User: A proline sits in a helix of my target, aspartate kinase from the Terrabacteria group, with charged residues around it. How does a nanobody hold such a site?

Target sequence: MRDERIWIHGGEFLRVRVPAYLERSLQLALAGVHAPFFEHRDAGALEVVLQGSEWERIAPRFAGSTVTAGFRLVSVHPGPDSAFPARLRRALNEDGVEAALLPSFHHDHVLVRDDQLPRCLEVVRQLLSDSTAR

Starting nanobody: EVQLVESGGGLVQPGGSLRLSCAASGGTSFSSVFGWFRQAPGKEREFVAAILVSDNITAYADSVKGRFTISADNSKNTAYLQMNSLKPEDTAVYYCAKSNRYSPYDWGQGTLVTVSS

Folding the sequences together gives this model.
């Protein structure tokens, strides 16, 4: 594994809204899905973010799901900067980059439309440069 | 304000290759990210590739991965797109874009790539 602070995951990521009655089936299927993937519950619906290739394997079991495509995932390892997630959210908002932040224990993950990827990368690079200069 | 000039477009047969260039001049040299986008007639502009020059980190659209290579020459403030194994579906006007904070992308005027027998 290379010691990189910015990792751009290969391939397209999808946001999939799964009907509530399929939740147990989804949990079983996700046991075989390769990381990274992210789950979120909202208003009784389950949303999962995962690579398109992983979804294609399990999709036949989940008819009725709503799929939104065209996303890229950028993972960032900011080092020992506990304020980085907040600064990233603010900077993305200020620059008008429509993105979702998906935190994990060791990384900050940014889900962004593919046409916004260059803008997202510039924001991340600058914030990491600012942190290093401290 | 940065000015971007694309070059290298043209007519090529399927399976052929082209190398696009994007020379940046003027403005501040703050941005280190170049992007390539393309727009086919009647379609919306779509992402093709990006490079974070300072870290030499690249990303590609799935439709071009393995066939296109983005690179940059920092000494010339120029980005390149090597396009191999070209397909008719790659026919489009290709635009170079330079990302900058607090402003929209700076765009070039575009260079036409036509892949046709």
């Amino acid at each position: 594994m290379r010691d990189e602070r910015i990792w751009i995951h290969g391939g397209e990521f999808l946001r999939v809204r799964v009907p509530a009655y399929l939740e147990r089936s989804l949990q079983l299927a996700l046991a075989g899905v390769h990381a990274p993937f992210f789950e979120h519950r909202d208003a009784g619906a389950l949303e999962v973010v995962l690579q398109g290739s992983e979804w294609e394997r399990i999709a036949p079991r989940f008819a009725g799901s709503t799929v939104t495509a065209g996303f890229r995932l950028v993972s960032v390892h900011p080092g020992p900067d506990s304020a980085f997630p907040a600064r990233l959210r603010r900077a993305l908002n200020e620059d008008g980059v429509e993105a979702a932040l998906l935190p994990s224990f060791h990384h900050d993950h940014v889900l962004v439309r593919d046409d916004q990827l260059p803008r997202c990368l510039e924001v991340v690079r600058q914030l990491l440069s600012d942190s290093t200069a401290r | 304000e940065v000015q971007l000039v694309e070059s290298g477009g043209g007519l090529v047969q399927p399976g052929g290759s082209l190398r696009l260039s994007c020379a940046a001049s003027g403005g501040t040299s703050f941005s280190s990210v170049f992007g390539w986008f393309r727009q086919a007639p009647g379609k919306e502009r779509e992402f093709v590739a990006a490079i974070l020059v300072s870290d030499n980190i690249t990303a590609y659209a799935d439709s071009v991965k393995g066939r296109f290579t983005i690179s940059a020459d920092n000494s010339k403030n120029t980005a390149y797109l090597q396009m191999n194994s070209l397909k008719p579906e790659d026919t489009a006007v290709y635009y170079c874009a330079k990302s900058n904070r607090y402003s929209p992308y700076d765009w070039g005027q575009g260079t036409l790539v036509t892949v046709s027998s």

Model: In the model, the nanobody's Val33, Phe37, Phe47, Ser99 and Tyr105 surround that proline, the target's Pro118, while CDR2 reaches the target's strand residues Ile6 and Ile8. All structures and outcomes here are computed predictions, untested by experiment. Numbering is sequential along each chain, not by an antibody scheme. Mutated residues are always the binder's, and their partners the target's. Each variant is compared with the reference, the best design so far.

User: Ala59 rests on Ile8. Tyr105 lies against Pro118 and Arg119 and hydrogen-bonds to the backbone of Asp115 and Arg119. True or false: with Ala59Met and Tyr105Gln, predicted binding falls below the reference.

Model: True, far below, with no reliable pose. Glutamine lacks the ring that covers Pro118, though methionine might also crowd Ile8.

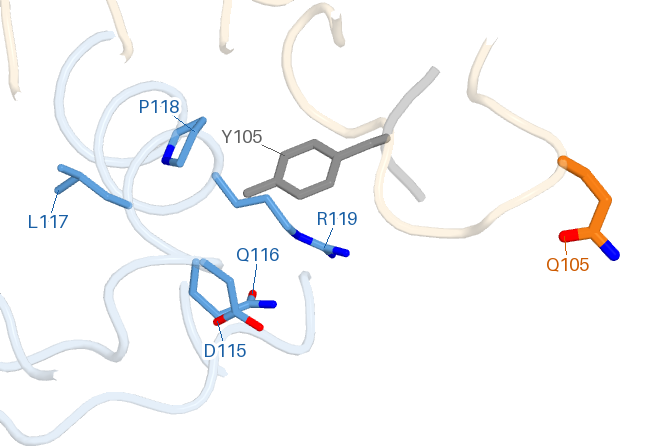
Tyr105Gln overlaid on the earlier pose near Asp115, Pro118 and Arg119, with the old side chain gray, the new orange and the target blue. In every panel, a dashed line is a polar contact in that particular model; a bond that most other predictions lack is treated as absent in the text.

User: Arg101 forms a salt bridge with Asp95 and a hydrogen bond with Gln126. Ser54 grazes Arg125, and Ser103 and Pro104 graze Arg119. Is Ser54Asn, Arg101Val, Ser103Asn and Pro104Lys a downgrade?

Model: Yes, a large predicted one, and the placement becomes uncertain. Valine cannot make arginine's polar bonds, and lysine may repel Arg119, but the effects are inseparable.

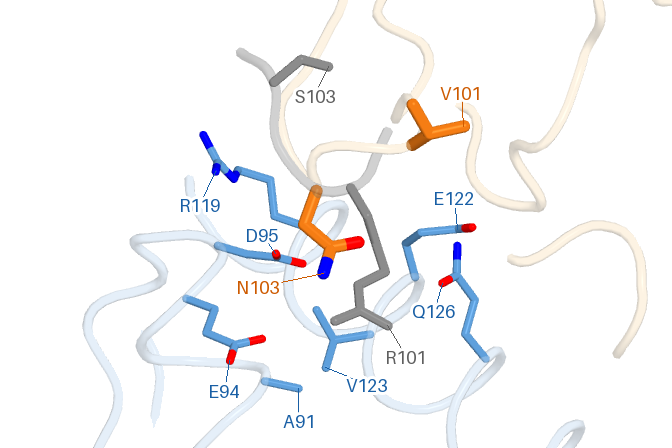
Arg101Val and Ser103Asn overlaid on the earlier pose near Asp95, Arg119 and Gln126.

User: Phe30 just reaches Arg125, and Tyr105 covers Pro118. Should I expect Phe30Tyr with Tyr105Glu to leave binding intact, or change it?

Model: Expect a change, much for the worse, with no dependable pose. Glutamate probably suffers from losing the ring and bringing negative charge near Asp115.

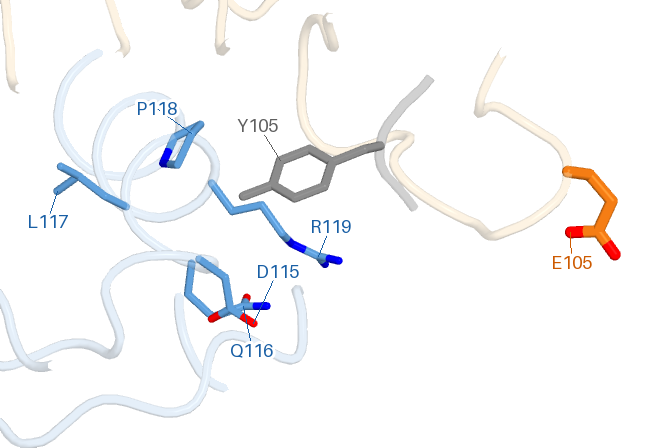
Tyr105Glu overlaid on the earlier pose near Asp115, Pro118 and Arg119.

User: Ser99 contacts Pro118, and Pro104 brushes Arg119. If Ser99Pro and Pro104Gly were the only differences, would binding stay the same?

Model: No, it is predicted to rise greatly, and this becomes the reference. Pro99 meets Pro118, Arg119 and Glu122. The backbones of Gly104 and the binder's Asn100 hydrogen-bond to Arg119, and its Ser103 bonds to the backbone of Asp95, although Arg101 loses its contacts with Asp95 and Gln126. Proline plausibly adds packing while glycine lets the loop adjust.

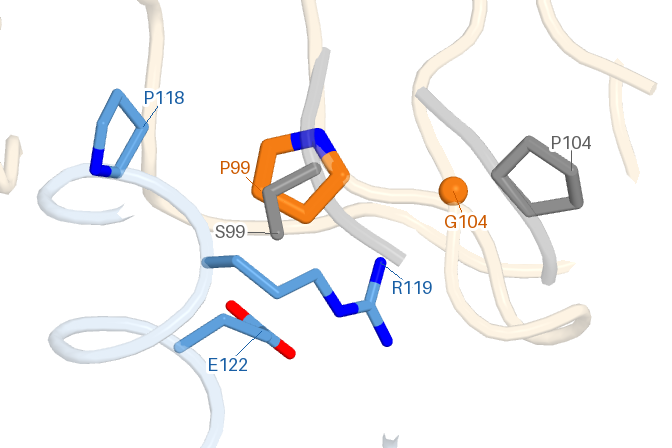
Ser99Pro and Pro104Gly beside Pro118, Arg119 and Glu122.

User: Leu52 leans on Arg125, Phe30 skims it, Asp55 is near Glu4, and Tyr105 still covers Pro118. True or false: Phe30Ile, Leu52Phe, Asp55Gln and Tyr105Trp weaken predicted binding.

Model: True, severely, and the model finds no convincing pose. Every variant replacing Tyr105 has fared badly, suggesting that its particular shape and hydroxyl matter, though none changes it alone.

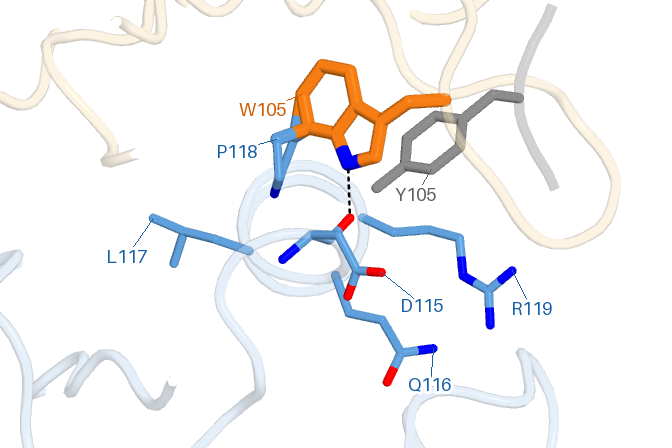
Tyr105Trp beside Asp115, Pro118 and Arg119.

User: Ile57 sits on Ile6 and Ile8, and Gly104 bonds to Arg119. Ser32 lightly touches Glu122 and Arg125, and Ser54 just Arg125. Should Ser32Ala, Ser54Gly, Ile57Thr and Gly104Arg count as a downgrade?

Model: Yes, a steep one in the prediction, leaving the pose unresolved. Threonine offers the isoleucines less nonpolar surface, and arginine at 104 may repel Arg119.

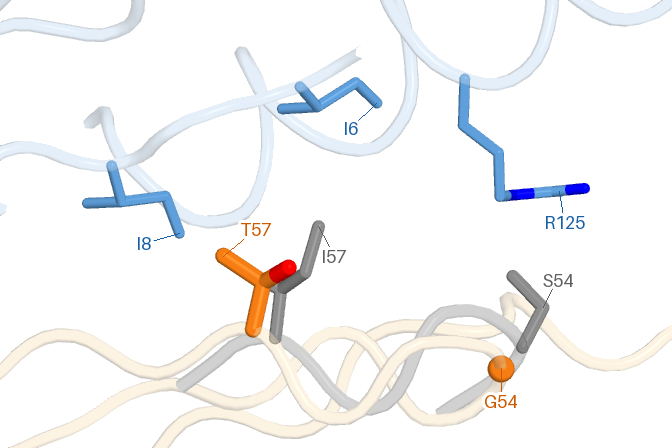
Ile57Thr and Ser54Gly overlaid on the earlier pose near Ile6, Ile8 and Arg125.

User: Asp55 lies near the similarly charged Glu4, with Ile57 on Ile6 and Ile8. Do Asp55Leu and Ile57Leu leave binding intact?

Model: They change it for the better in the model, and both are carried forward. Leu55 grazes Ile6, and Leu57 packs against it, giving up Ile8. Removing a repulsion beside a nonpolar patch is the likely benefit.

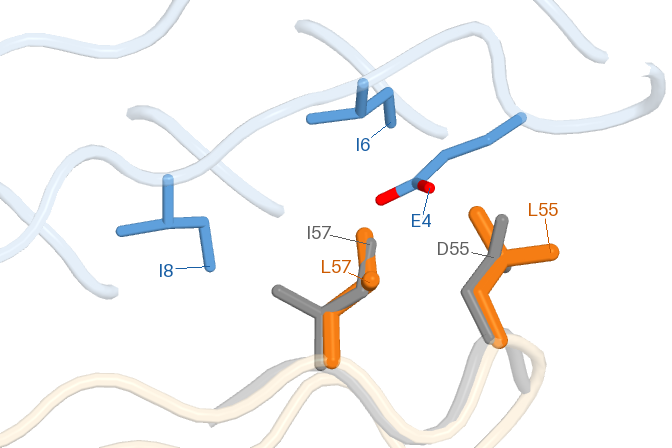
Ile57Leu and Asp55Leu beside Glu4, Ile6 and Ile8.

User: Phe30 now rests on Gln126, and Ser31 hydrogen-bonds to Glu122. Phe34 and Tyr102 have no lasting partners. With Phe30Ser, Ser31Thr, Phe34Tyr and Tyr102Arg, would binding remain the same?

Model: No, predicted binding increases, making this the reference. Ser30's backbone bonds to Arg125, Thr31 keeps the Glu122 bond, and Leu55 settles onto Ile6. Tyr34 and Arg102 make no steady contact, while Asn100 loses its bond to Arg119 and Ser103 its hold on Asp95. CDR1 may fit better, but the contacts only partly explain the gain.

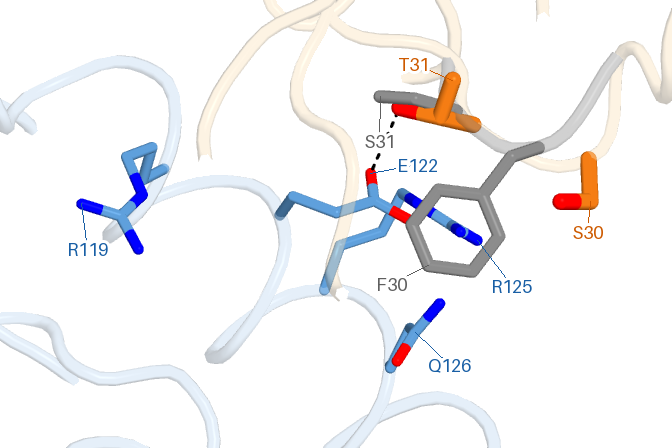
Phe30Ser and Ser31Thr beside Glu122, Arg125 and Gln126.

User: Ser30 has that backbone bond to Arg125, and Thr58 brushes Ile8. True or false: Ser30Asp with Thr58Ile binds less well.

Model: False; it is predicted to bind about as well, so the reference stays. Asp30 loses the bond and sits near the negative Glu122, while Ile58 still only brushes Ile8. Both positions seem peripheral.

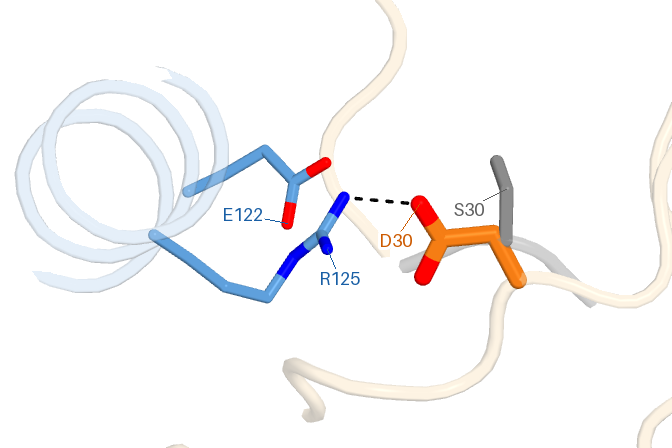
Ser30Asp beside Glu122 and Arg125.

User: Ser32 skims Glu122 and Arg125, and Tyr34 has no steady partner. Is Ser32Pro with Tyr34Trp a downgrade?

Model: No, essentially a lateral move in the model, and it is not kept. Pro32 packs against Arg125, Trp34 finds no partner, and the binder's Phe47 loses Leu117. The gain and loss may cancel.

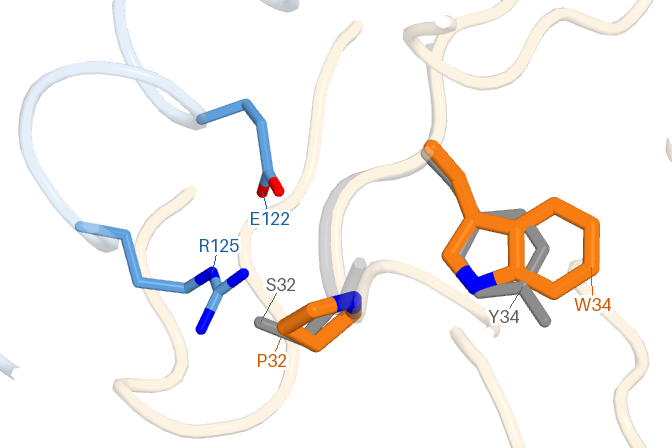
Ser32Pro and Tyr34Trp, shown with Glu122 and Arg125.

User: Thr31 bonds to Glu122, and Pro99 fits against Pro118, Arg119 and Glu122. Should I expect Thr31Asp and Pro99Gln to change binding?

Model: Yes, predicted binding is far worse, with no trustworthy pose. Glutamine probably forfeits proline's compact fit, and aspartate may repel Glu122.

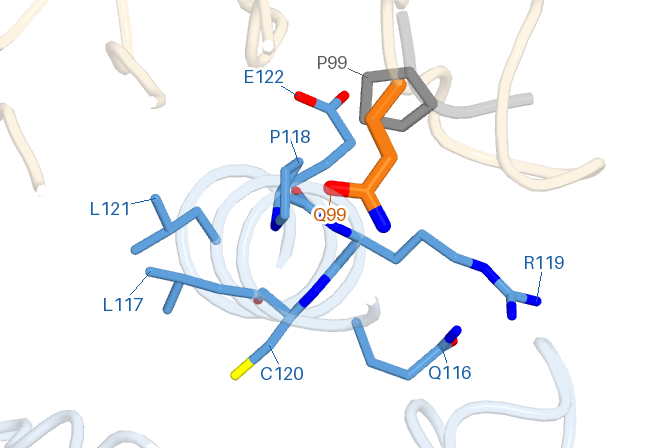
Pro99Gln overlaid on the earlier pose near Pro118, Arg119 and Glu122.

User: Thr31 and Pro99 hold those same partners, Leu55 sits on Ile6, and Gly104 now just grazes Arg119. Would binding stay the same with Thr31Ser, Leu55Asp, Pro99Ser and Gly104Pro?

Model: No, it drops sharply in the prediction. Ser31 keeps the Glu122 bond but loses the packing, Asp55 approaches the like-charged Asp3, Ser99 touches only Pro118, and Pro104 has no steady contact. Arg101 regains Gln126, evidently without compensating. These are all starting residues, which supports the earlier substitutions as a group.

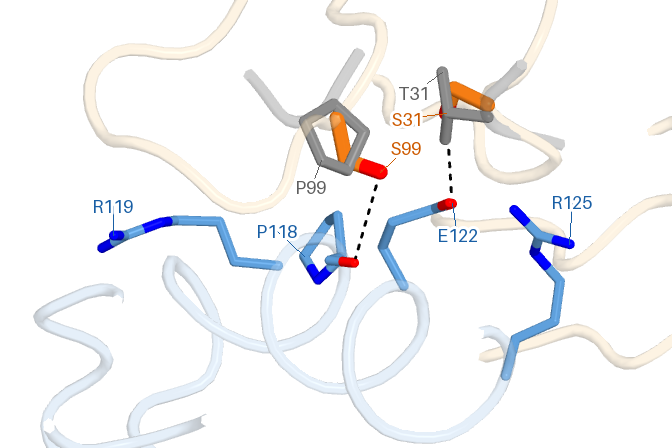
Pro99Ser and Thr31Ser beside Pro118, Arg119 and Glu122.

User: Ser30 bonds to Arg125, and Thr31 to Glu122. True or false: Ser30Pro with Thr31Glu weakens binding.

Model: False; computed binding is about equal, and the reference stands. Pro30 makes no steady contact, but Glu31 engages Arg125 through packing, a backbone hydrogen bond and a salt bridge. Switching partners apparently offsets the lost bonds, so acid at 31 is not necessarily harmful.

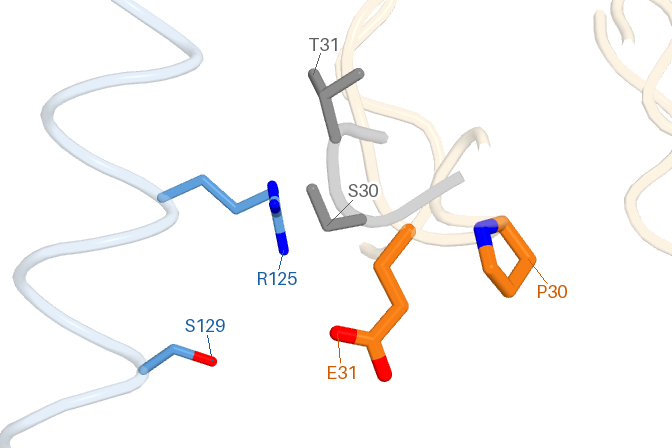
Thr31Glu and Ser30Pro near Arg125 and Ser129, with the old binder overlaid on the new pose.

User: Val33 nestles among Pro118, Leu121 and Glu122, and Arg101 again rests on Asp95. Is Val33His with Arg101Tyr a downgrade?

Model: Yes, a major predicted one, without a credible pose. Histidine may be too bulky and polar for valine's niche, and tyrosine removes a positive charge beside Asp95.

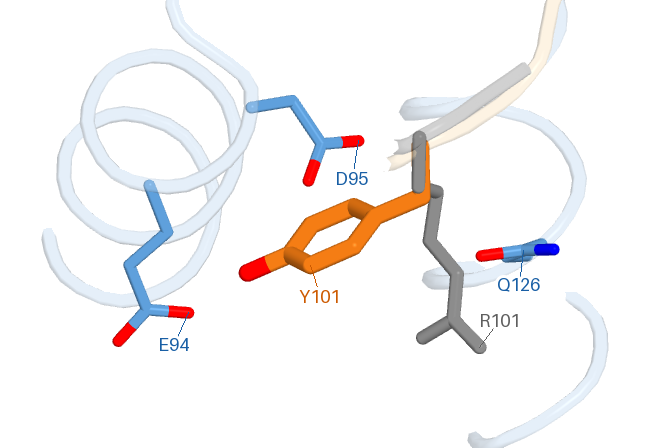
Arg101Tyr overlaid on the earlier pose near Glu94, Asp95 and Gln126.

User: Leu57 lies on Ile6. Ser32 skims Glu122 and Arg125, Gly35 skims Pro118, and Thr58 skims Ile8. Do Ser32Met, Gly35Glu, Leu57Ile and Thr58Leu leave binding intact?

Model: They make it much worse in the model, which cannot place the binder reliably. Earlier references carry Ile57, so I suspect Glu35, which puts bulk and charge next to Pro118.

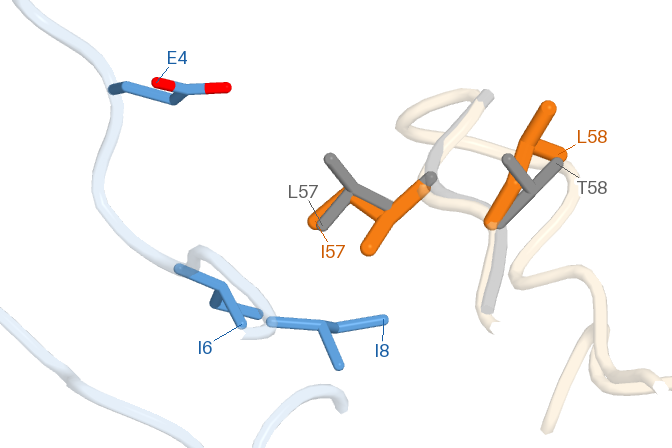
Leu57Ile and Thr58Leu overlaid on the earlier pose near Glu4, Ile6 and Ile8.

User: Thr31, Val33 and Pro99 all meet Glu122, the latter two also Pro118, and Ala50 grazes Pro118 and Leu121. With Thr31Tyr, Val33Asn, Ala50Leu and Pro99Asn, would binding be unchanged?

Model: No, predicted binding falls steeply, and no pose is dependable. Two polar amides and a larger residue at 50 probably spoil the nonpolar fit around Pro118.

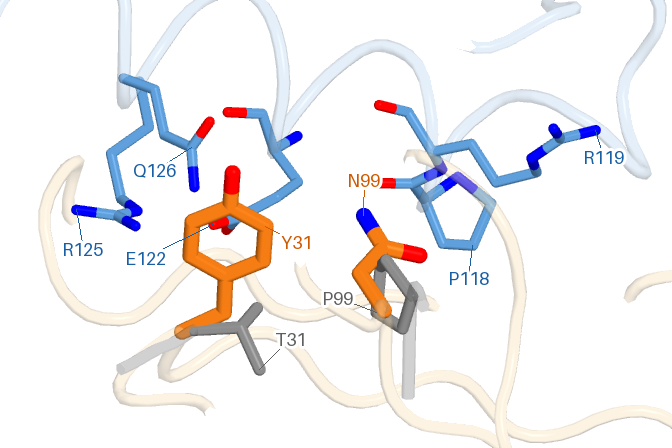
Thr31Tyr and Pro99Asn overlaid on the earlier pose near Pro118, Arg119 and Glu122.

User: Leu52 leans on Arg125, Thr31 bonds to Glu122, and Val33 and Pro99 flank Pro118. True or false: Thr31Ser, Val33Leu, Leu52Ile and Pro99Met weaken binding.

Model: True, greatly, by prediction, and the pose is uncertain. The replacements at 33, 52 and 99 are all nonpolar, hinting that shape matters too, although no single mutation can be blamed.

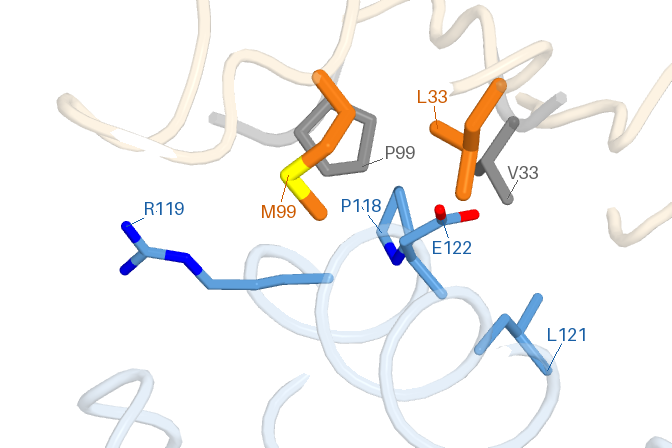
Pro99Met and Val33Leu beside Pro118, Leu121 and Glu122.

User: Which design is best overall?

Model: The one carrying Phe30Ser, Ser31Thr, Phe34Tyr, Asp55Leu, Ile57Leu, Ser99Pro, Tyr102Arg and Pro104Gly. It is predicted to bind far better than the start, with a confidently modelled interface.

Its sequence: EVQLVESGGGLVQPGGSLRLSCAASGGTSSTSVYGWFRQAPGKEREFVAAILVSLNLTAYADSVKGRFTISADNSKNTAYLQMNSLKPEDTAVYYCAKPNRRSGYDWGQGTLVTVSS

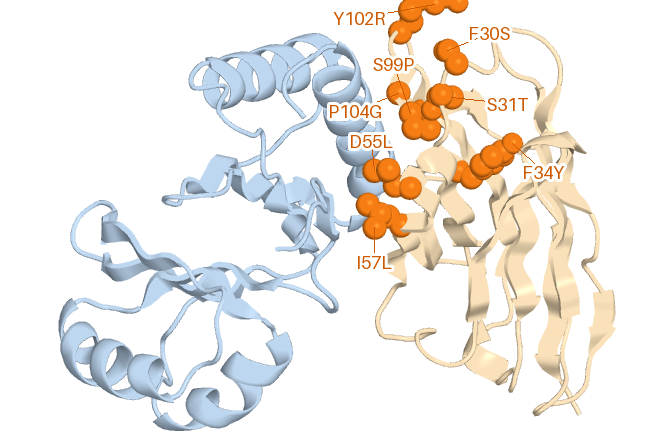
The whole final complex, with the target pale blue, the binder pale orange and side chains that differ from the start as orange spheres.

User: What does this target want from a binder?

Model: The predictions favor a close nonpolar fit around the target's Pro118: compact Val33 and Pro99, the framework rings Phe37 and Phe47, and Tyr105, which also bonds to the backbone of Asp115. Glycine at 104 accompanies Pro99 in the better designs. The target's Ile6 and Ile8 suit nonpolar partners, here Leu55, Leu57 and Ala59.

At the rim, the binder's Leu52 rests on Arg125 and its Arg101 on Asp95, while position 31 can offer a hydroxyl to Glu122 or a glutamate to Arg125. Its Tyr60 and Asp62, never varied, hydrogen-bond to Arg72 and Glu12. Positions 30, 32, 34 and 58 tolerate some change.

The predictions argue against replacing Tyr105, adding bulk or polarity at 33, 35 or 99, and putting acid at 55 near the target's Asp3 and Glu4. Since every variant combines mutations, each of these preferences remains an inference.